# Fitting a helical minibinder to a tyrosine-rich loop

A protein surface that mixes tyrosines with charged side chains poses a problem of balance. Aromatic rings offer nonpolar area to cover, but hydroxyls, charges and exposed backbone give up water when buried and need new partners in return. Such a site was the subject here, on the natural killer cells antigen CD94-like protein (isoform X2) of the lungfish Protopterus annectens. Every structure and outcome below came from a predictive model, and no binding was measured.

Target sequence: MEVADYSKNLIVCPNQWLIYNQRCYFISEEKRTRDQSWQYCKSQGAALLTINDKKELDVITALLDKNSYYWIGLSCSMESTLIWDDKTPLQTNLFYKYCYTEYCFAFGLYSEYKHSCYQSERWICEKASTQIQI

Starting minibinder: MSSSGKVSPKYMEKAYKLAEKIYKKGEITDQYRLVDKVADKVLDELLENGEKVDKDVIKFVFKELEKFIKKLFSQ

Backbone model:
């Protein structure tokens, strides 16, 4: 379990999870389908990653393998636009908004890559950290 | 290039010129990133000009751009 000290509070994440901005991130080493990856995150009390801003994107991408793709909480809506699973508004300064509905999106460091939802890829979970006052 | 009758050829012609311009500048070296960027611009232009943009139009634009840009990168 990793702990970061924020003044008089301890920030706690599970072992092998990363801490950034009071959230915990899990970057898998293994590959699973998108649905299996989603189920793994849920089993850990987490969700597939939502990227909120450029700083978060930069931090996460610095940790990724350049030749790998990662399932995140981004999918194509029935309106053929990208949406986040948690309904966070799409950041059009970071992502192009149009898509077509036959694909799930796996995130790649140097290229966006459209996948069938049944390909096995690595994945990224996120969840709120546990804060312990000391 | 074939049109389904849902997208006036002038929009795709503009999209191809834009793709060539961006390709020649070297700003985007991944063909699928270029498809996404150009598709985003042309689909917004269709909406701005009051054209119907449904999922069939979107798929058509992506497929035509994928074909064109693949050839551009293989030259």
């Amino acid at each position: 379990m990793e702990v970061a000290d924020y003044s008089k509070n301890l920030i706690v994440c599970p072992n092998q999870w990363l801490i950034y901005n009071q959230r915990c991130y899990f970057i898998s080493e293994e590959k699973r389908t998108r649905d299996q990856s989603w189920q793994y995150c849920k089993s850990q009390g987490a969700a597939l990653l939502t990227i909120n801003d450029k700083k978060e994107l930069d931090v996460i991408t610095a940790l990724l393998d350049k030749n790998s793709y990662y399932w995140i909480g981004l999918s194509c809506s029935m309106e053929s636009t990208l949406i986040w699973d948690d309904k966070t508004p799409l950041q059009t300064n970071l992502f192009y908004k149009y898509c077509y509905t036959e694909y799930c999106f796996a995130f790649g460091l140097y290229s966006e890559y459209k996948h069938s939802c049944y390909q096995s890829e690595r994945w990224i979970c996120e969840k709120a950290s546990t804060q312990i006052q000391i | 290039m074939s049109s389904s009758g849902k997208v006036s050829p002038k929009y795709m012609e503009k999209a191809y010129k834009l793709a060539e311009k961006i390709y020649k500048k070297g700003e985007i070296t991944d063909q699928y990133r270029l498809v996404d960027k150009v598709a985003d611009k042309v689909l917004d232009e269709l909406l701005e000009n009051g054209e119907k943009v449904d999922k069939d139009v979107i798929k058509f634009v992506f497929k035509e751009l994928e074909k064109f840009i693949k050839k551009l990168f293989s030259q």

Each variant was compared with the parent sequence, meaning the best design up to that point. All swaps were in the 75-residue binder, and every residue numbered above 75 belongs to the target.

## Asp40Trp + Glu66Trp

Asp40, in the binder's helix 3, lay against the target's Tyr96 and Tyr98 and hydrogen-bonded to the Lys97 backbone. Glu66, in helix 4, hydrogen-bonded to Tyr100. Replacing both with tryptophan decreased the predicted affinity. The model found no reliable binding arrangement, perhaps because the bulky rings could not reproduce those polar contacts.

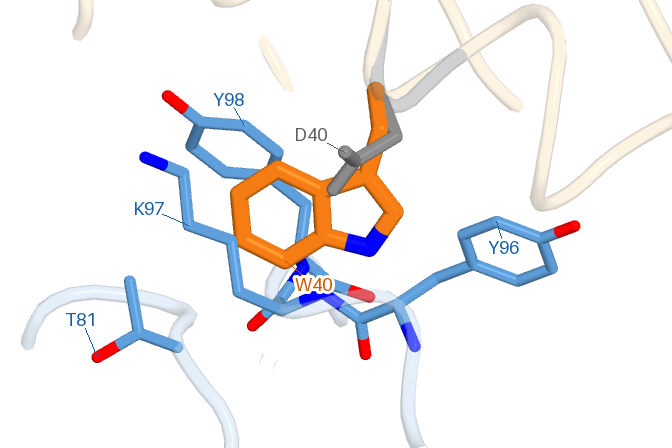
Asp40Trp overlaid on the parent's pose near Tyr96, Lys97 and Tyr98, with the old side chain gray, the new one orange and target residues blue. Only one of the repeated predictions is pictured each time, with dashes for its possible hydrogen bonds; a bond that most other predictions lack is treated as absent in the text.

## Asp36Met + Ile58Asp

Asp36 in helix 3 touched Tyr96 and formed a salt bridge with Lys114, though it sat near the like-charged Glu112. Ile58 in helix 4 rested on Ser80. The predicted outcome was a loss of affinity, with no dependable pose. Relieving the repulsion may not have paid for losing a salt bridge and putting a charge in place of a nonpolar contact.

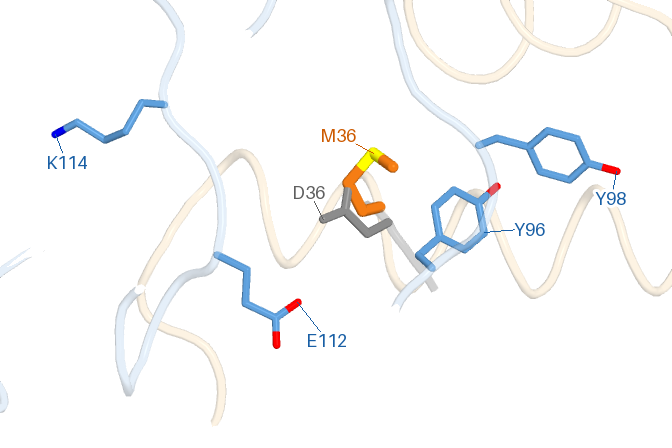
Asp36Met beside Tyr96, Tyr98, Glu112 and Lys114.

## Arg33Gly + Asp44Val

In helix 3, Arg33 touched Ser111 and paired with Glu112, while Asp44 paired with Lys97 and hydrogen-bonded to Tyr98. This variant's affinity was estimated to be lower than the parent's, and its placement was uncertain. Neither replacement could form a salt bridge, and glycine may also have loosened the helix.

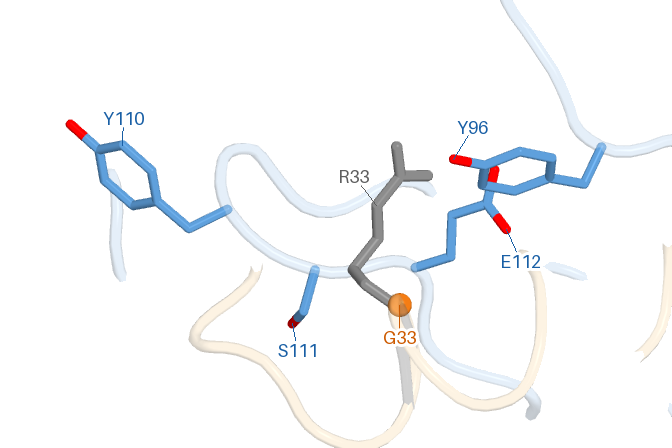
Arg33Gly overlaid on the parent's pose near Ser111 and Glu112.

## Lys37Val + Phe62Tyr

Lys37 in helix 3 leaned on Tyr96, and Phe62 in helix 4 covered Tyr98, Cys99 and Tyr100. These swaps were expected to make binding weaker. No convincing complex emerged. Burying the added hydroxyl could have been costly, as could valine's poor helix propensity.

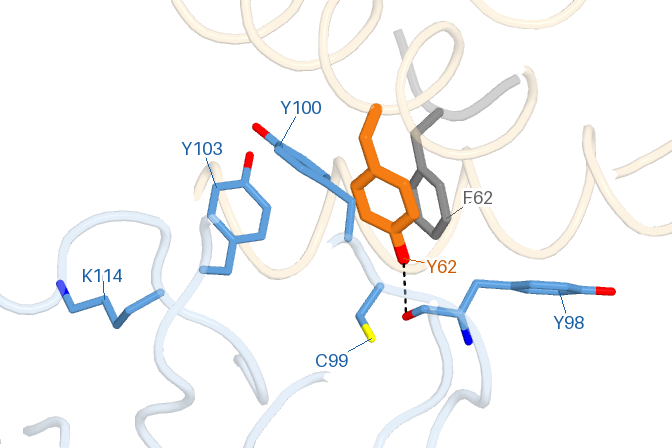
Phe62Tyr beside Tyr98, Cys99 and Tyr100.

## Asp40Asn + Glu66Asp

Asp40 bonded to the Lys97 backbone and Glu66 to Tyr100. Making the first an amide and shortening the second greatly increased the predicted affinity, and this variant became the parent sequence.

The binder shifted. Asn40 stayed against Tyr96 and Tyr98 but now bonded to the Tyr98 backbone, while Asp66 lay against Tyr100 and bonded to Tyr103. New contacts joined Tyr32 to Tyr103, Val53 to Tyr98 and Lys55 to Glu79, although Asp44 lost its salt bridge and its hold on Tyr98. An amide can both donate and accept hydrogen bonds and is cheaper to bury than a carboxylate, which may have suited this stretch of backbone. The two swaps' contributions could not be separated.

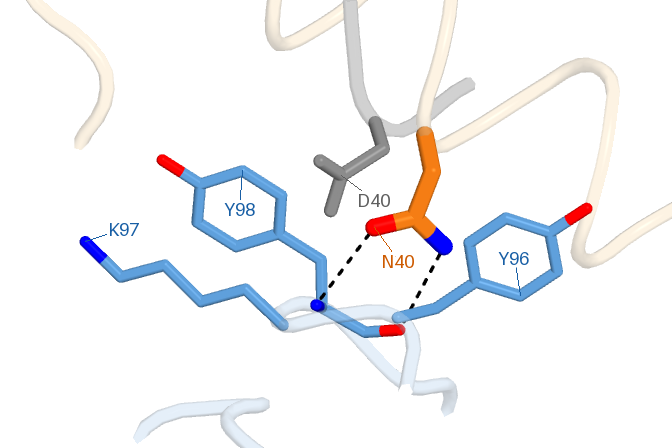
Asp40Asn beside Tyr96, Lys97 and Tyr98.

## Val42Thr + Lys55Pro

Val42 in helix 3 had no consistent contact with the target, and Lys55 in helix 4 touched Glu79. The predicted outcome was a gain of affinity, so both swaps were carried forward. Thr42 stayed out of the interface and Pro55 still touched Glu79, leaving the gain unexplained by contacts. Proline may have stiffened the early part of helix 4.

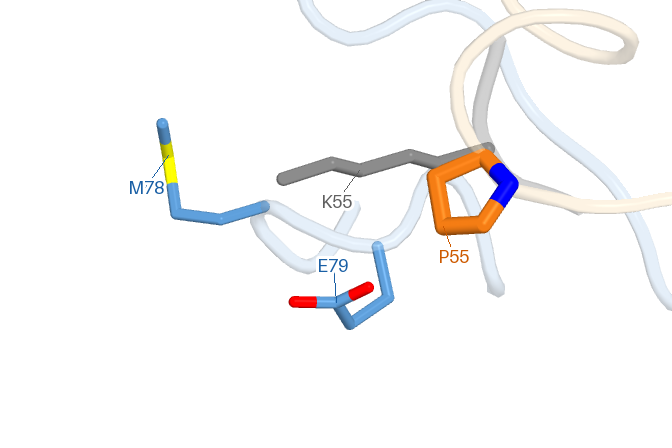
Lys55Pro beside Met78 and Glu79.

## Arg33Gln + Val53Ile

Arg33 now only grazed Tyr110 and Glu112, while Val53, in the loop between helices 3 and 4, met Tyr98. The variant's affinity was estimated to be lower than the parent's. Gln33 reached Glu112 and Ile53 kept Tyr98, but Asp66 no longer lay against Tyr103. A small repositioning may have been responsible.

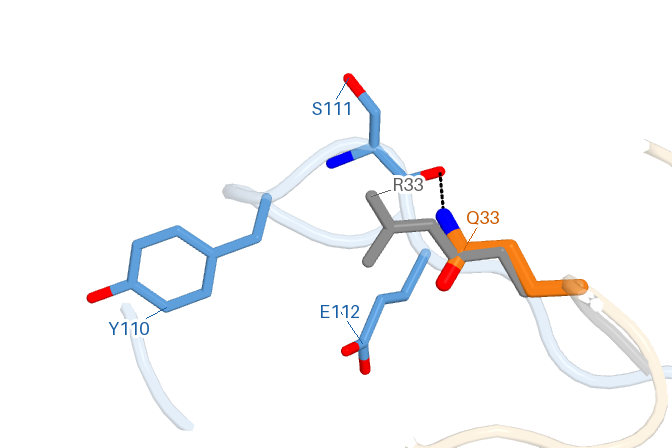
Arg33Gln beside Tyr110, Ser111 and Glu112.

## Tyr32Gln + Asn40Asp

Tyr32 in helix 3 rested against Tyr103 and His115, and Asn40 bonded to the Tyr98 backbone. These swaps were expected to make binding much weaker. Gln32 touched Lys114 instead, Asp40 returned to the Lys97 backbone, and Asp44 regained its old polar bonds. Contacts from Val35 to Tyr103, Val53 to Tyr98 and Asp66 to Tyr100 disappeared. The binder seemed to slip toward its starting arrangement, recovering a salt bridge at the expense of covering the tyrosines.

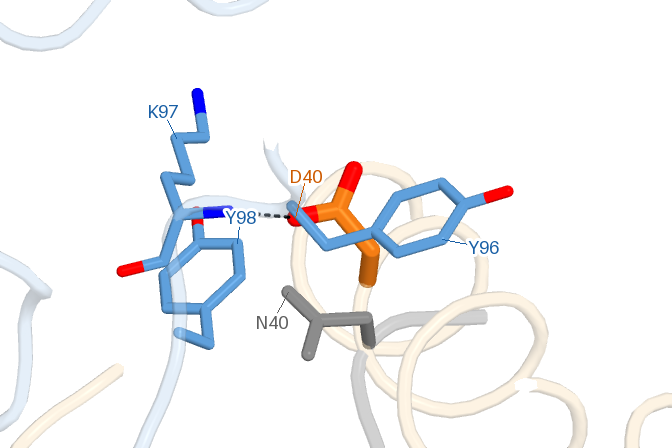
Asn40Asp beside Tyr96, Lys97 and Tyr98.

## Lys37Arg + Asp66Ser

Lys37 touched Tyr96, while Asp66 contacted Tyr100 and Tyr103 and hydrogen-bonded to the latter. The change decreased the predicted affinity. Arg37 bonded to Tyr96, Arg33 met Tyr110 and Ser66 kept the bond to Tyr103. However, position 66 no longer lay against either ring, and Val35 lost Tyr103. The added contacts apparently did not offset the reduced coverage.

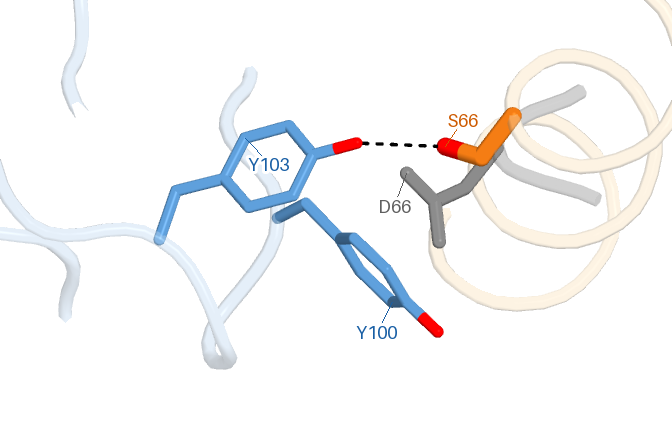
Asp66Ser beside Tyr100 and Tyr103.

## Arg33Gln + Phe62Gly

Arg33 was at the fringe of the interface, whereas Phe62 spanned Tyr98, Cys99 and Tyr100. The predicted outcome was a large loss of affinity, and the binder could not be placed reliably. Gln33 had appeared earlier with a milder loss, so suspicion fell mainly on the cavity and flexibility that glycine would introduce.

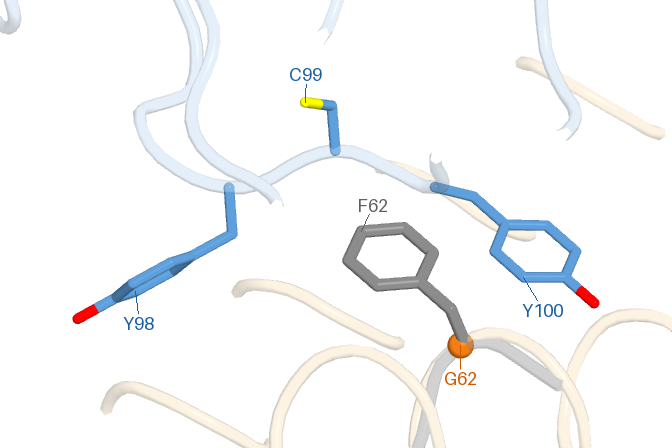
Phe62Gly overlaid on the parent's pose near Tyr98, Cys99 and Tyr100.

## Leu47Ala + Phe62Leu

Leu47 in helix 3 brushed Tyr98, a residue that Phe62 also covered. This variant's affinity was estimated to be far below the parent's. Ala47 made no lasting contact. Leu62 kept Cys99 and Tyr100, with a backbone hydrogen bond to the latter, but missed Tyr98. Despite new polar bonds from Asp36 and Asn40, Tyr32 and Val35 left Tyr103, and Asp66 lost its packing against Tyr100. Hydrophobicity alone seemed insufficient without phenylalanine's broad ring.

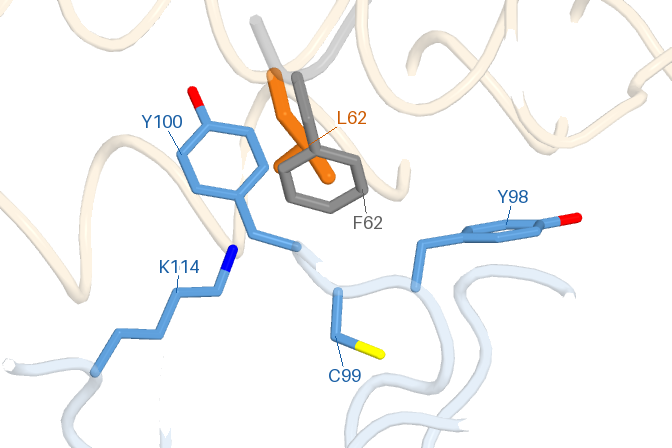
Phe62Leu beside Tyr98, Cys99 and Tyr100.

## Leu43Lys + Lys63Leu

Leu43 in helix 3 sat against Tyr98, and Lys63 in helix 4 only skimmed Tyr100. These swaps were expected to make binding much weaker. The model gave no trustworthy pose. Lys43 may have brought a charge into a nonpolar contact, close to the target's own positive Lys97.

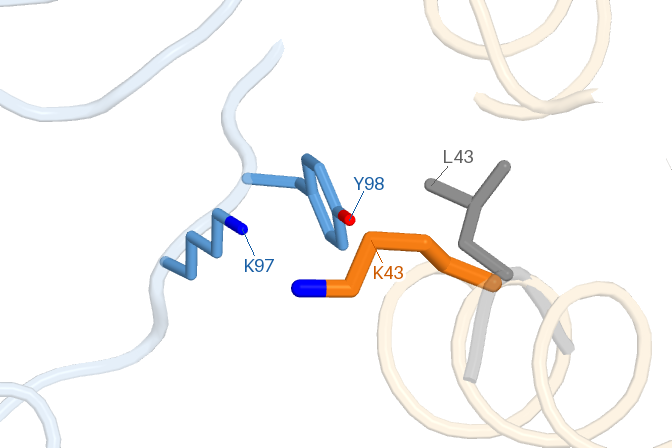
Leu43Lys overlaid on the parent's pose near Lys97 and Tyr98.

## Asn40Phe + Ile58Tyr

Asn40 lay against Tyr96 and Tyr98 with its bond to the target backbone, while Ile58 touched Ser80 and Tyr98. Installing two aromatic residues sharply decreased the predicted affinity and left the pose unresolved. Phenylalanine's side chain could not supply the hydrogen bond, and either ring may have crowded the interface.

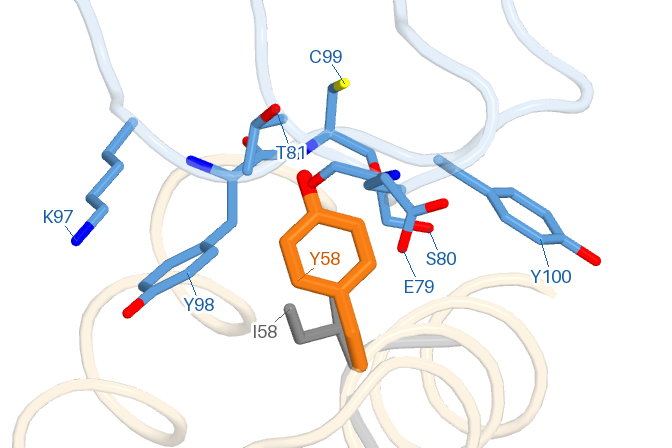
Ile58Tyr overlaid on the parent's pose near Ser80, Tyr98 and Cys99.

## Asn40Asp + Pro55Lys

Asn40 held the Tyr98 backbone and Pro55 touched Glu79. For restoring both starting residues, the predicted outcome was a large loss of affinity, without a credible pose. This again suggested a preference for the amide at position 40, although removing the proline could have contributed.

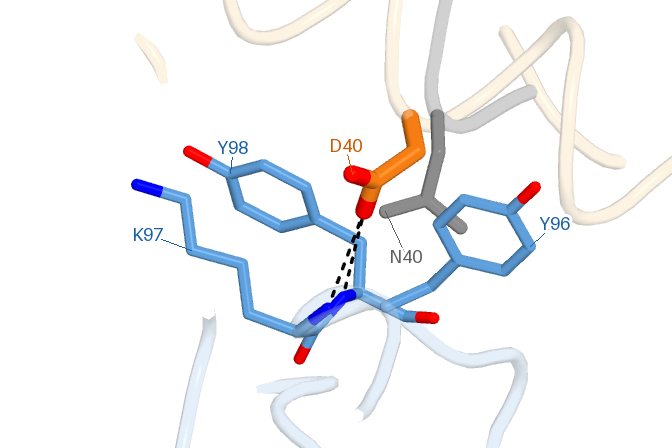
Asn40Asp near Tyr96, Lys97 and Tyr98.

## Arg33Asn + Asp66Arg

Arg33 made only glancing contact with Tyr110 and Glu112, and Asp66 engaged Tyr100 and Tyr103. The variant's affinity was estimated to be higher than the parent's, and it became the new parent sequence.

Asn33 settled against Glu112 and hydrogen-bonded to the Tyr113 backbone. Arg66 lay along Tyr100, bonded to both Tyr100 and Tyr103, and formed a salt bridge with Glu102. Asp36 gained a bond to His115 and Asn40 another to the Lys97 backbone, while Val35 lost Tyr103. Arginine's flat, branched tip can serve several partners at once, so it plausibly shared the credit with the new backbone bond at position 33.

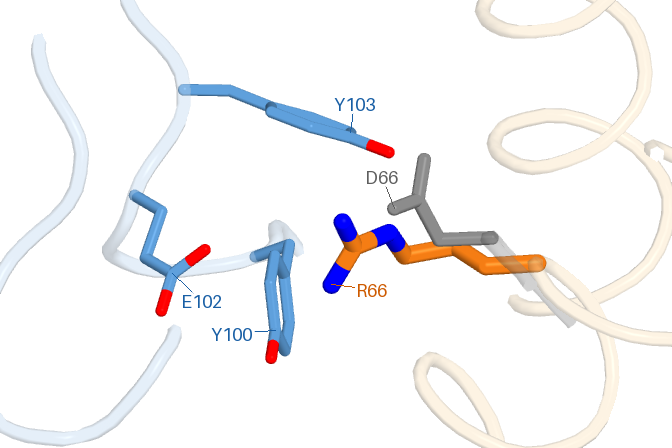
Asp66Arg beside Tyr100, Glu102 and Tyr103.

## Asn40Asp + Asp44Glu

Asn40 now bonded to the backbone of both Lys97 and Tyr98, whereas Asp44 scarcely reached Tyr98. These swaps were expected to make binding much weaker, and no reliable complex was found. All three variants containing Asn40Asp had now fared much worse, each with a different companion swap. The common thread was plausibly the exchange of a hydrogen-bond donor for a charge beside the target's backbone.

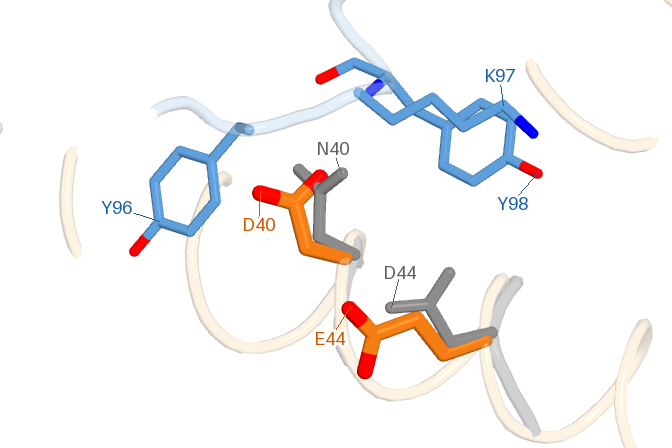
Asn40Asp + Asp44Glu overlaid on the parent's pose near Tyr96, Lys97 and Tyr98.

## Leu43Phe + Arg66Lys

Leu43 rested on Tyr98, and Arg66 linked Tyr100, Glu102 and Tyr103. The change greatly decreased the predicted affinity. Phe43 still touched Tyr98, and Lys66 kept the Glu102 salt bridge but lost both tyrosines. Positive charge alone apparently could not replace arginine's network, though the extra bulk at position 43 may also have mattered.

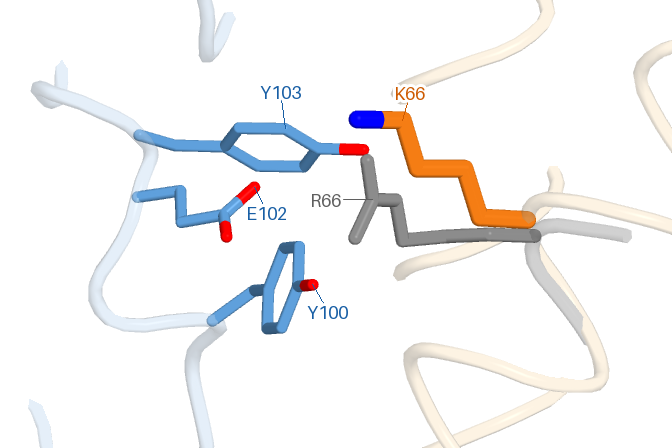
Arg66Lys beside Tyr100, Glu102 and Tyr103.

## Asn33Met + Lys37Leu

Asn33 touched Glu112 and bonded to the Tyr113 backbone, while Lys37 lightly brushed Tyr96. The predicted outcome was a large loss of affinity. Met33 met Ser111, Leu37 met Tyr96 and Arg66 settled against Tyr103. Yet the Tyr113 bond vanished, as did the hydrogen bonds from Asp36 to His115 and from Arg66 to Tyr100. The added nonpolar contact seemed a poor trade for them.

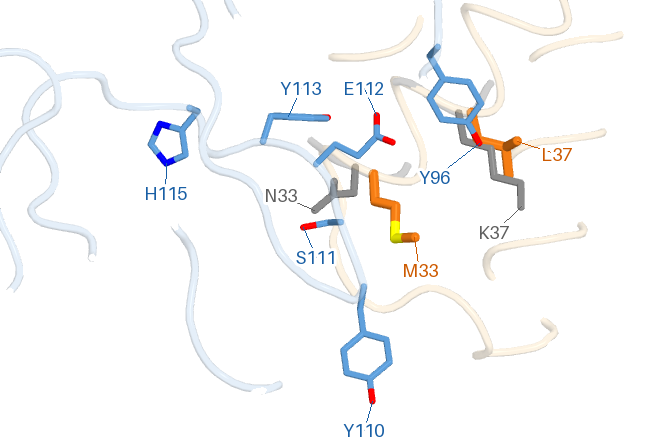
Asn33Met + Lys37Leu beside Tyr96, Ser111, Glu112 and Tyr113.

## What this target wants from a binder

The best design differed from the start by Arg33Asn + Asp40Asn + Val42Thr + Lys55Pro + Glu66Arg. It had a confidently modelled interface and was predicted to bind far better than the starting minibinder.

Final sequence: MSSSGKVSPKYMEKAYKLAEKIYKKGEITDQYNLVDKVANKTLDELLENGEKVDPDVIKFVFKELRKFIKKLFSQ

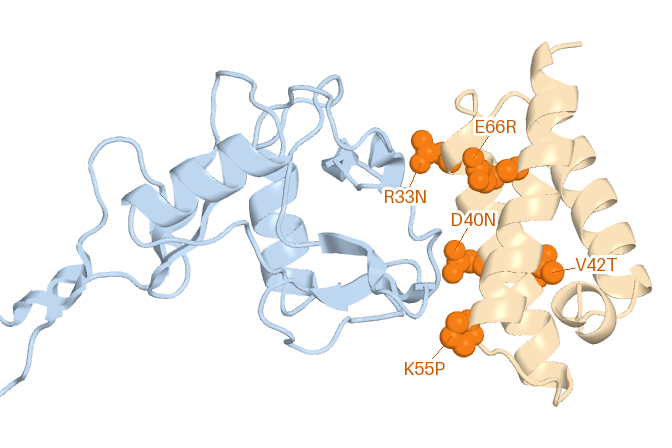
The final complex, with the target pale blue, the binder pale orange and side chains that differ from the start shown as orange spheres.

Because swaps always came in pairs, single-position preferences remain inferences. The predictions favored a close-fitting nonpolar cluster around the target's Tyr98, built from the binder's Leu43, Val53, Ile58 and Phe62, with the phenylalanine also covering Cys99 and Tyr100. Tyr32 supplied a ring against Tyr103 and His115, and Pro55 sat beside Glu79.

Around that cluster, they favored polar side chains with specific partners: a neutral amide at position 40 for the Lys97 and Tyr98 backbone, another at 33 for the Tyr113 backbone, and Asp36 for His115. At 66 they favored arginine, which reached Tyr100, Glu102 and Tyr103 together.

They disfavored variants that returned a carboxylate or added a large ring at 40, replaced Phe62 or Tyr32, or put charge or extra bulk at 43 or 58. Nor was a salt bridge enough in itself: the modelled interface did best when the tyrosines stayed covered and the neighboring backbone had hydrogen-bond partners.